Engineer: The surface our nanobody covers on CyaY, an iron-sulfur cluster assembly protein from Gammaproteobacteria, is a helix face of acidic residues and leucines, beside a largely hydrophobic patch of strands and loops.

The target is: MNETEFSDLADDLMLLIEESLDNCGVDIDYETSAGVMTLTIEADDSKVIISRQPAMSQIWVAAKSGGYHFNFDGVSWQCSTTGETLPELLSRVCSEQAGEAVELNF

The starting binder is: EVQLVESGGGLVQPGGSLRLSCVGSGRNIRFLIMGWYRQAPGQEPEFLARILGSEHTYYADSVKGRFTISRDLAKSTVYLQMDYLKPEDTAVYYCNAVNPSTGEEAWGQGTQVTVSS

Modelled complex:
């Protein structure tokens, strides 16, 4: 895909993530600067970093458990290593870091 | 899950125009990738157009300049305006929606477009 199409898809994804965080009932702050979204888990001040890699048409997620790369395959965002969807992966890493269930549906 | 219903197909003379509609229900279509495909008998399905949540649009070369995709979120509807129709545009036209986060996909039942002199 070209960089414009990637940027459009990534913008929509970031808005969906923000909306799901606002509605999840767990105290997680988020801030976006220069295409990088930083989630802060208030319980322990740990981070989950979501960043764009336009040159590779990827979204990268860095959490305590590791780094995860998502590619858009023409249909959806796919994790190359775990097979999880973005909602599944973010729910899992946020739950692990918060010490309580976090469910992000988007 | 979204359910899609197409309408607006019919018989039209070469050079004519039609506007197809696709109404989505069951969930908000705002962040779905919405698109149109067509299939003639004995042919593979052909991508025509798609519109993203940002409202950026993308077209197959075969229809660029003749077809226009658009949407009206208040009506939960995606449109395909088809101009300068040709006999080779004859096909069943399908609306498609994809949740880009999960890969979940929905299709309408299709609407027949026939371009005949």
């Amino acid at each position: 895909m070209n960089e414009t199409e990637f940027s459009d898809l990534a913008d929509d994804l970031m808005l969906l993530i923000e909306e799901s965080l606002d509605n999840c009932g767990v105290d997680i702050d988020y801030e976006t600067s220069a295409g990088v979204m930083t989630l802060t888990i208030e319980a322990d001040d740990s981070k989950v970093i979501i960043s764009r890699q336009p040159a590779m048409s990827q979204i990268w997620v860095a959490a305590k458990s590791g780094g995860y790369h998502f590619n858009f395959d023409g249909v959806s965002w796919q994790c190359s290593t775990t097979g999880e969807t973005l909602p599944e992966l973010l729910s899992r890493v946020c739950s692990e870091q918060a010490g309580e269930a976090v469910e992000l549906n988007f | 899950e979204v359910q899609l219903v197409e309408s607006g197909g019919g018989l039209v003379q070469p050079g004519g125009s039609l506007r197809l509609s696709c109404v989505g229900s069951g969930r908000n279509i705002r962040f779905l990738i919405m698109g149109w495909y067509r299939q003639a008998p004995g042919q593979e399905p052909e991508f025509l157009a798609r519109i993203l949540g940002s409202e950026h649009t993308y077209y197959a070369d075969s229809v660029k300049g003749r077809f226009t995709i658009s949407r009206d979120l208040a009506k939960s509807t995606v449109y395909l305006q088809m101009d300068y129709l040709k006999p080779e545009d004859t096909a069943v036209y399908y609306c498609n929606a994809v949740n880009p986060s999960t890969g979940e996909e929905a299709w309408g039942q299709g609407t027949q477009v026939t371009v005949s002199s």

How do they meet?

Analyst: Every structure and outcome here is a computed prediction, with no laboratory measurement behind it. Numbering is sequential along each chain, not an antibody scheme, and all swaps are in the binder. In CDR1, Phe31 and Ile33 lie against the helix. In CDR2, Arg50 forms a salt bridge with target Glu5, while Ser54, His56 and Tyr58 hydrogen-bond to target Asp8. CDR3 covers the patch, where Pro100 pairs backbone to backbone with target Trp77.

Engineer: Would the Arg30Gln/Gly103Pro mutant be a stronger or a weaker candidate?

Analyst: Weaker, the prediction suggests, so the start remains the running best. Arg30 only grazes target Leu15, and Gly103 target Val75 and Ser76. The mutant has no reliable pose, and such light contacts don't explain why.

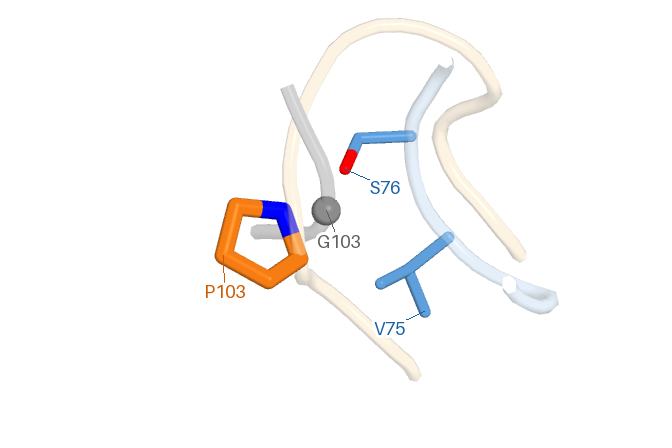
Gly103Pro near target Val75 and Ser76, with the old side chain gray, the new one orange and target residues blue. Only one of the repeated predictions is pictured each time, with dashes for its possible hydrogen bonds; the text counts only contacts that most of the models share.

Engineer: Is Ile33Leu likely to make the binder stickier?

Analyst: Yes, it is predicted to be far stickier, and becomes the running best. This CDR1 side chain moves from target Leu9 to Val75. Arg30 gains a salt bridge to target Asp12, and His56 and Tyr58 gain contacts with target Glu5. Some contacts go, including Arg50's salt bridge, so the altered branching may reseat the whole binder.

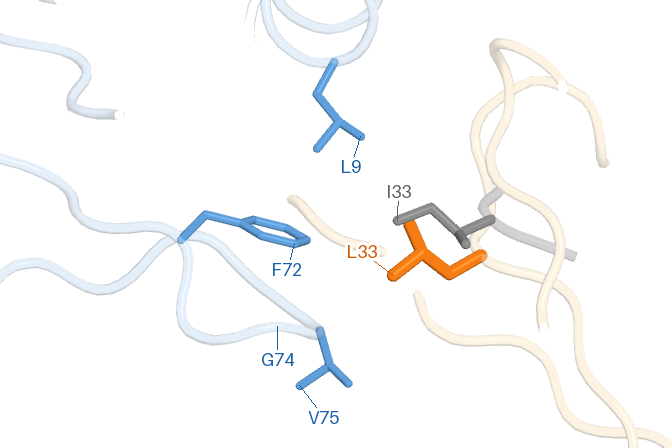
Ile33Leu with target Leu9, Phe72 and Val75.

Engineer: Is His56Phe deleterious to binding?

Analyst: Yes, severely so in the prediction, with no dependable pose. His56 rests against target Thr4, Glu5 and Asp8 and hydrogen-bonds to that aspartate. Phenylalanine keeps a ring but lacks the nitrogens that probably suit this acidic spot.

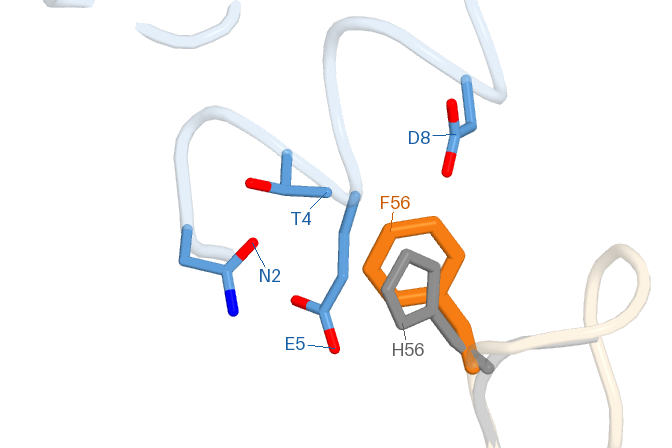
His56Phe laid onto the earlier pose, with target Thr4, Glu5 and Asp8.

Engineer: Tighter or looser binding after Ser101Met?

Analyst: Looser, as modelled. In CDR3, methionine keeps serine's contacts with target Pro87 and Phe106 and adds Leu13 and Trp77. Elsewhere, despite some gains, packing is lost between Phe31 and target Asp12, Leu33 and target Val75, and His56 and target Glu5. Filling this space may displace the other loops.

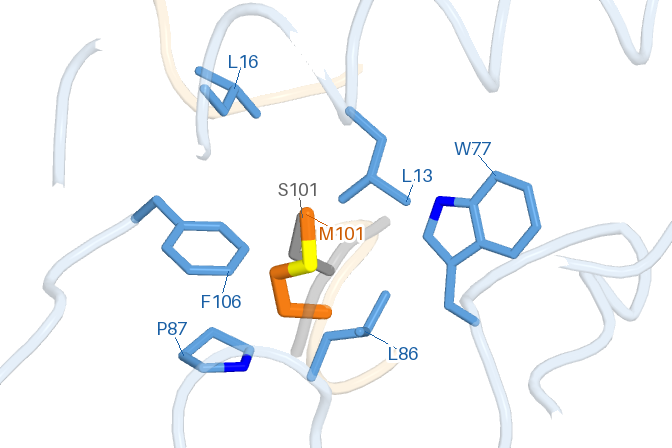
Ser101Met among target Leu13, Trp77, Pro87 and Phe106.

Engineer: Should Gly53Lys/Ser101Arg be avoided?

Analyst: Yes, predicted binding drops sharply, and no convincing pose emerges. Gly53 in CDR2 skims target Asp12, while Ser101 faces hydrophobic residues. Lysine may lack room, or arginine may bury a charge without a partner.

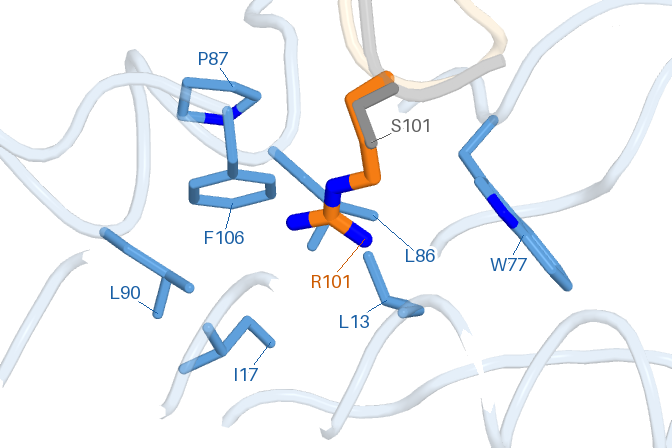
Ser101Arg laid onto the earlier pose, with target Trp77, Pro87 and Phe106.

Engineer: Would Gly103Lys make a stronger or a weaker candidate?

Analyst: Much weaker, by the prediction. This CDR3 glycine just brushes target Ser76, and with lysine the binder's placement is uncertain. The loop may need glycine's small size or backbone freedom, which would also fit the earlier proline result.

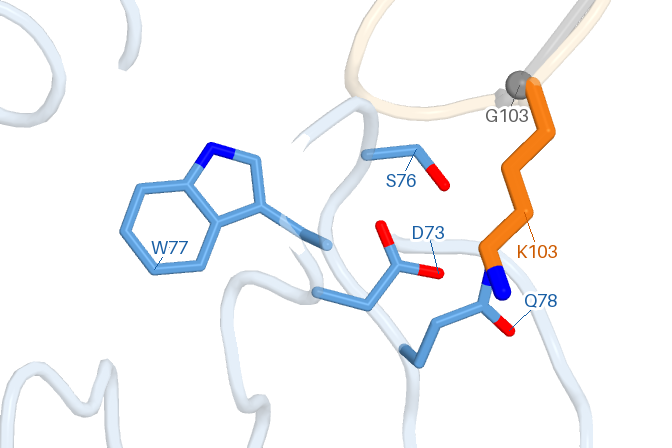
Gly103Lys on the earlier pose, near target Asp73, Ser76 and Gln78.

Engineer: Is Arg30Lys/Pro100Tyr/Ser101Leu likely to be stickier?

Analyst: No, it is expected to be far less sticky. It alters the residues that bridge to target Asp12, bond to Trp77 and lean on Pro87 and Phe106. Without a trustworthy new pose, I can't say which change matters.

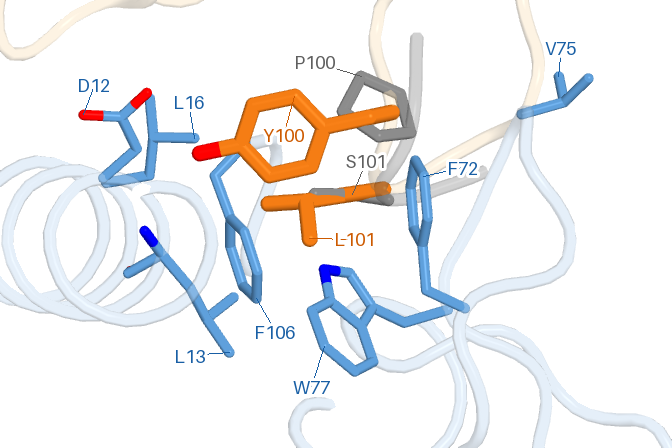
Ser101Leu and Pro100Tyr with target Leu13, Phe72, Trp77 and Phe106.

Engineer: Is Gly53Arg/Ser54His/Ser101Ile deleterious?

Analyst: Yes, the computed loss is large. Gly53 and Ser54 sit by target Asp12 and Asp8, and Ser101 against the hydrophobic patch. All three grow, so crowding is plausible, though there is no firm pose to show it.

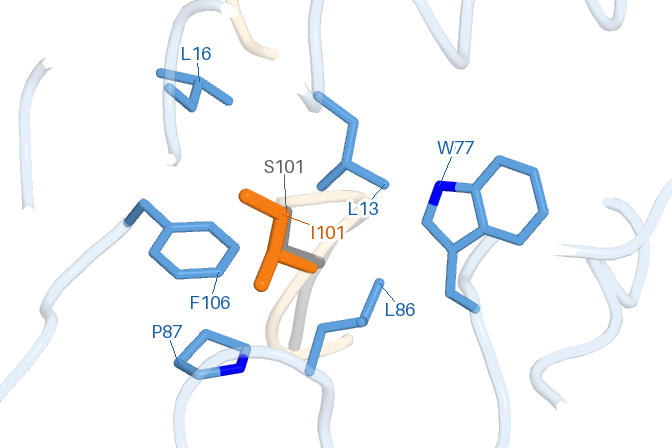
Ser101Ile on the earlier pose, with target Leu13, Pro87 and Phe106.

Engineer: Tighter or looser after Arg30Lys/His56Pro/Pro100Arg?

Analyst: Far looser in the prediction, with the docking unresolved. The original residues bond to target Asp12, Asp8 and Trp77 respectively, so all three loops are disturbed. Proline cannot supply histidine's side-chain hydrogen bond, but its share of the loss is unknown.

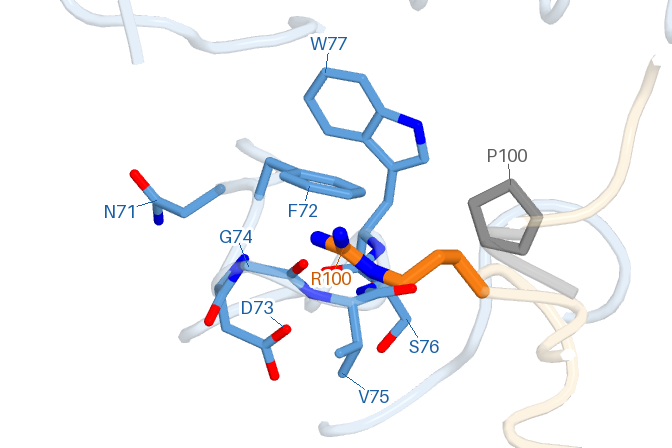
Pro100Arg on the earlier pose, beside target Phe72, Val75 and Trp77.

Engineer: Should we avoid Leu33Phe/Tyr58Asp/Asn99Gln?

Analyst: Yes, modelled binding falls steeply, leaving no credible pose. Leu33 contacts target Val75, which Asn99 in CDR3 also grazes, and Tyr58 hydrogen-bonds to target Glu5. Aspartate could repel that glutamate, and phenylalanine could be too bulky.

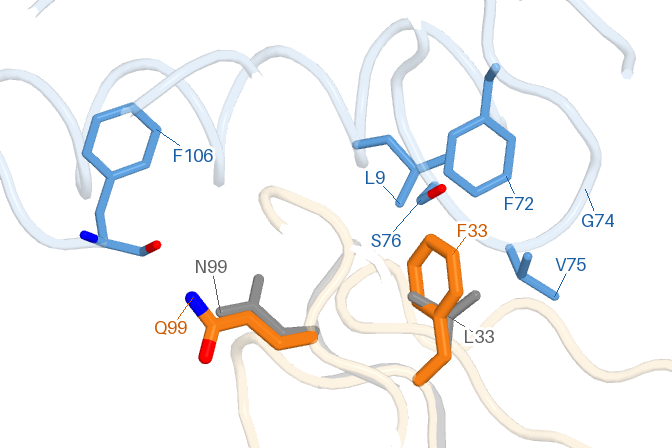
Leu33Phe and Asn99Gln on the earlier pose, with target Leu9, Val75 and Phe106.

Engineer: Is Asn28Arg/Ser54Asn/Pro100Phe a stronger or a weaker candidate?

Analyst: Much weaker, as computed, and it can't be placed with confidence. Asn28 in CDR1 has no steady contact, whereas Ser54 meets target Asp8 and Pro100 target Trp77. Proline's ring may shape CDR3 for that backbone bond, but this mutant doesn't isolate it.

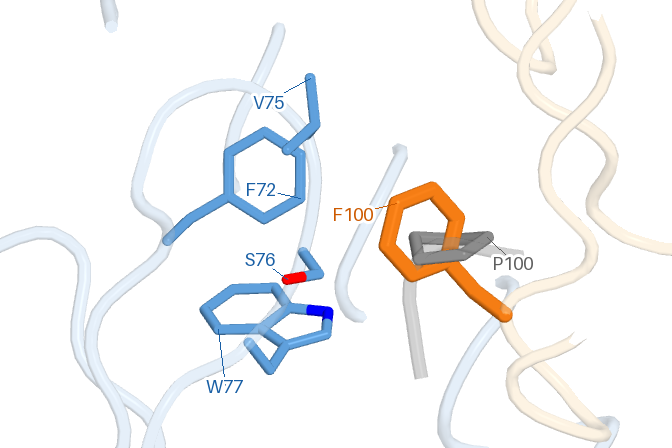
Pro100Phe on the earlier pose, near target Phe72 and Trp77.

Engineer: Is Arg50Gln likely to make it stickier?

Analyst: No, far less sticky, the prediction says, with no settled pose. In the running best, Arg50 only brushes target Gly74 and Val75, so contacts don't explain this. Its positive charge may help near such an acidic surface.

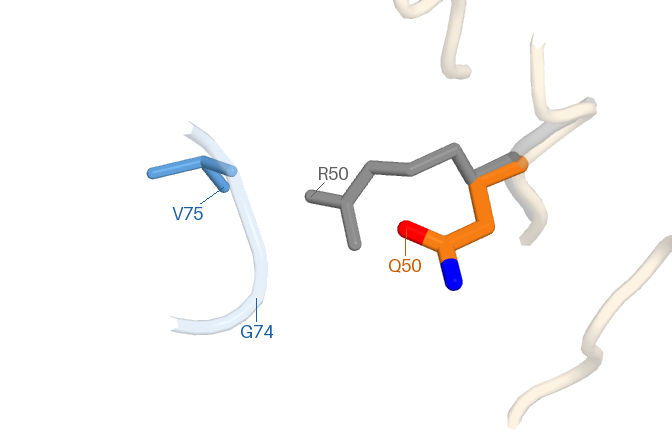
Arg50Gln on the earlier pose, beside target Gly74 and Val75.

Engineer: Is Phe31Leu/Asn99Met/Pro100Lys deleterious?

Analyst: Yes, it is predicted to be highly deleterious. Phe31 lies across target Asp12 and Leu16, which leucine might cover less well. Asn99, with only light contacts, and Pro100, bonded to target Trp77, change too, and the new pose is too uncertain to separate them.

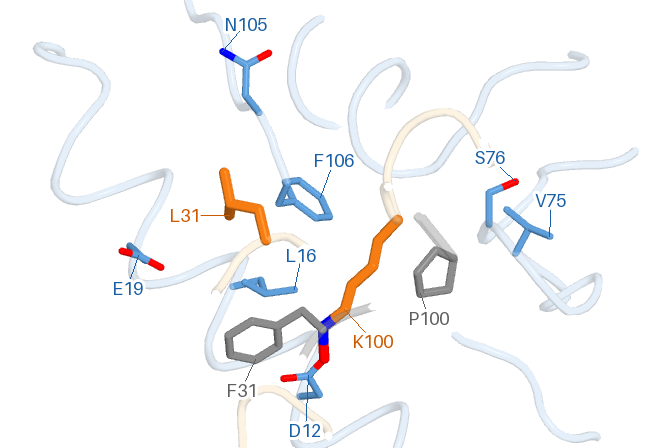
Pro100Lys and Phe31Leu with target Asp12, Leu16, Val75 and Phe106.

Engineer: Tighter or looser after Glu55Arg/Ser101Tyr?

Analyst: Tighter, as modelled, making this the running best. In CDR2, Glu55 has no steady contact, but Arg55 forms a salt bridge with target Asp8. Where Ser101 meets target Pro87 and Phe106, Tyr101 nestles among target Leu13, Leu16, Trp77 and Phe106 and hydrogen-bonds to the backbone of target Leu9 and Leu13. Leu52 gains packing against target Glu5, while Leu33 loses it against target Val75. The gain could come from the charge reversal, from a ring with the polar tip methionine lacks, or both.

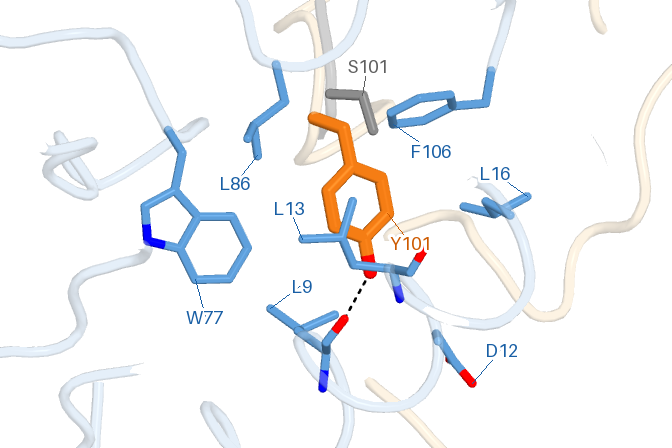
Ser101Tyr among target Leu9, Leu13, Leu16, Trp77 and Phe106.

Engineer: Should Pro100Ile/Gly103His be avoided?

Analyst: Yes, expected binding drops a long way, and no clear pose remains. Pro100 bonds to target Trp77 and Gly103 skims target Ser76. Proline and glycine both have unusual backbone preferences, so replacing them may reshape CDR3.

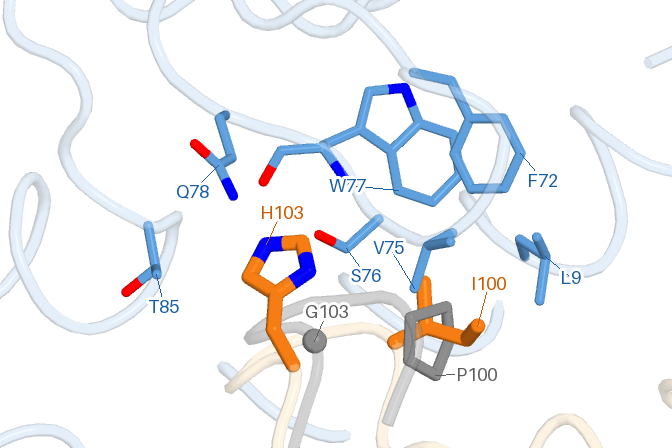
Pro100Ile and Gly103His on the earlier pose, with target Phe72, Ser76 and Trp77.

Engineer: Would Arg55Lys/Pro100Phe/Thr102Gln be stronger or weaker?

Analyst: Far weaker, the prediction indicates, with the placement in doubt. Arg55 pairs with target Asp8, and Thr102 in CDR3 rests on target Thr85 and Pro87. Lysine preserves the charge, so I suspect the lost proline again, without proof.

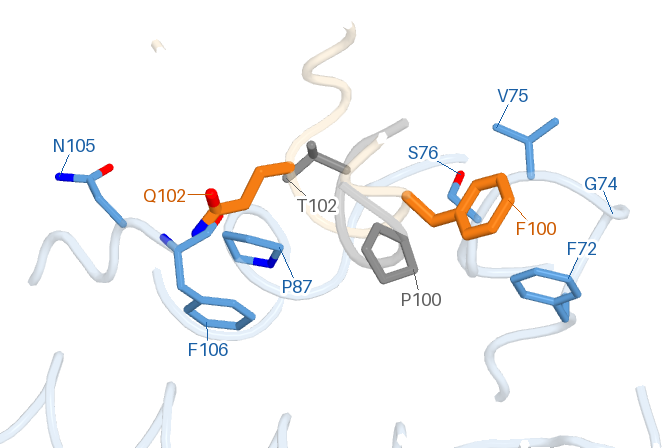
Pro100Phe and Thr102Gln on the earlier pose, with target Phe72, Pro87 and Phe106.

Engineer: Is Leu33Ile/Leu52Ala/Thr102Ser likely to be stickier?

Analyst: Yes, it is predicted to be stickier, and is carried forward. Position 33 returns to isoleucine, touching the target lightly either way. Ala52 gives up leucine's packing against target Glu5 and Leu9, and Ser102 eases off target Thr85 and Pro87. Meanwhile Pro100 gains packing against target Trp77, and Tyr101 against target Leu9. Smaller side chains may let CDR3 settle closer, though no single swap can take the credit.

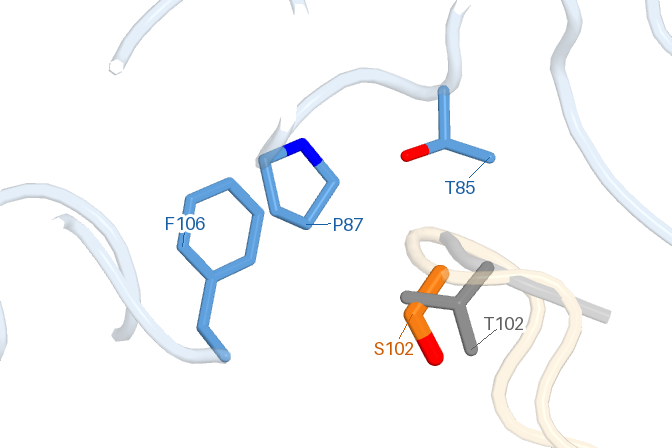
Thr102Ser with target Thr85, Pro87 and Phe106.

Engineer: Which design is best overall?

Analyst: That one, predicted to bind far better than the start, with a confidently modelled interface. Its net swaps are Leu52Ala/Glu55Arg/Ser101Tyr/Thr102Ser.

Its sequence is: EVQLVESGGGLVQPGGSLRLSCVGSGRNIRFLIMGWYRQAPGQEPEFLARIAGSRHTYYADSVKGRFTISRDLAKSTVYLQMDYLKPEDTAVYYCNAVNPYSGEEAWGQGTQVTVSS

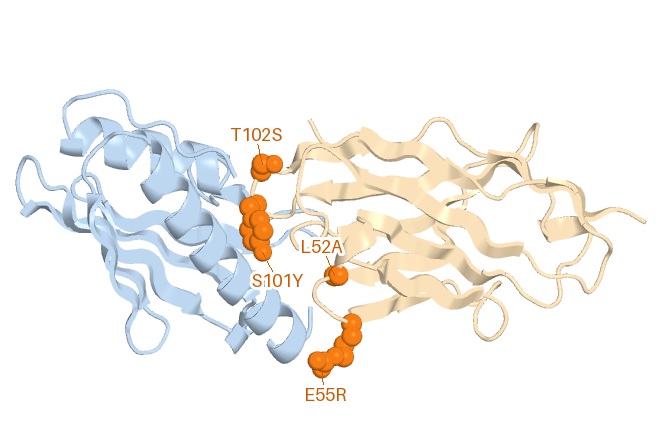
The final complex, with the target pale blue, the binder pale orange and side chains that differ from the start as orange spheres.

Engineer: So what does this target want from a binder?

Analyst: Along the acidic helix, the predictions favor positive or hydrogen-bonding side chains: Arg30 for target Asp12, His56 for target Asp8, and possibly Arg55, though its salt bridge isn't among the final design's main contacts. Phe31 covers target Leu16. On the hydrophobic patch, they favor Val98 against target Val75, Asn99 and Pro100 bonding to the backbone of target Phe106 and Trp77, and a ring with a polar tip at 101. Small residues at 52 and 102 fit alongside these.

They disfavor phenylalanine at 56, glutamine at 50, lysine at 103 and methionine's plain bulk at 101. Every mutant lacking Pro100 also fares far worse, although always with other swaps, so the predictions favor keeping that proline along with Gly103.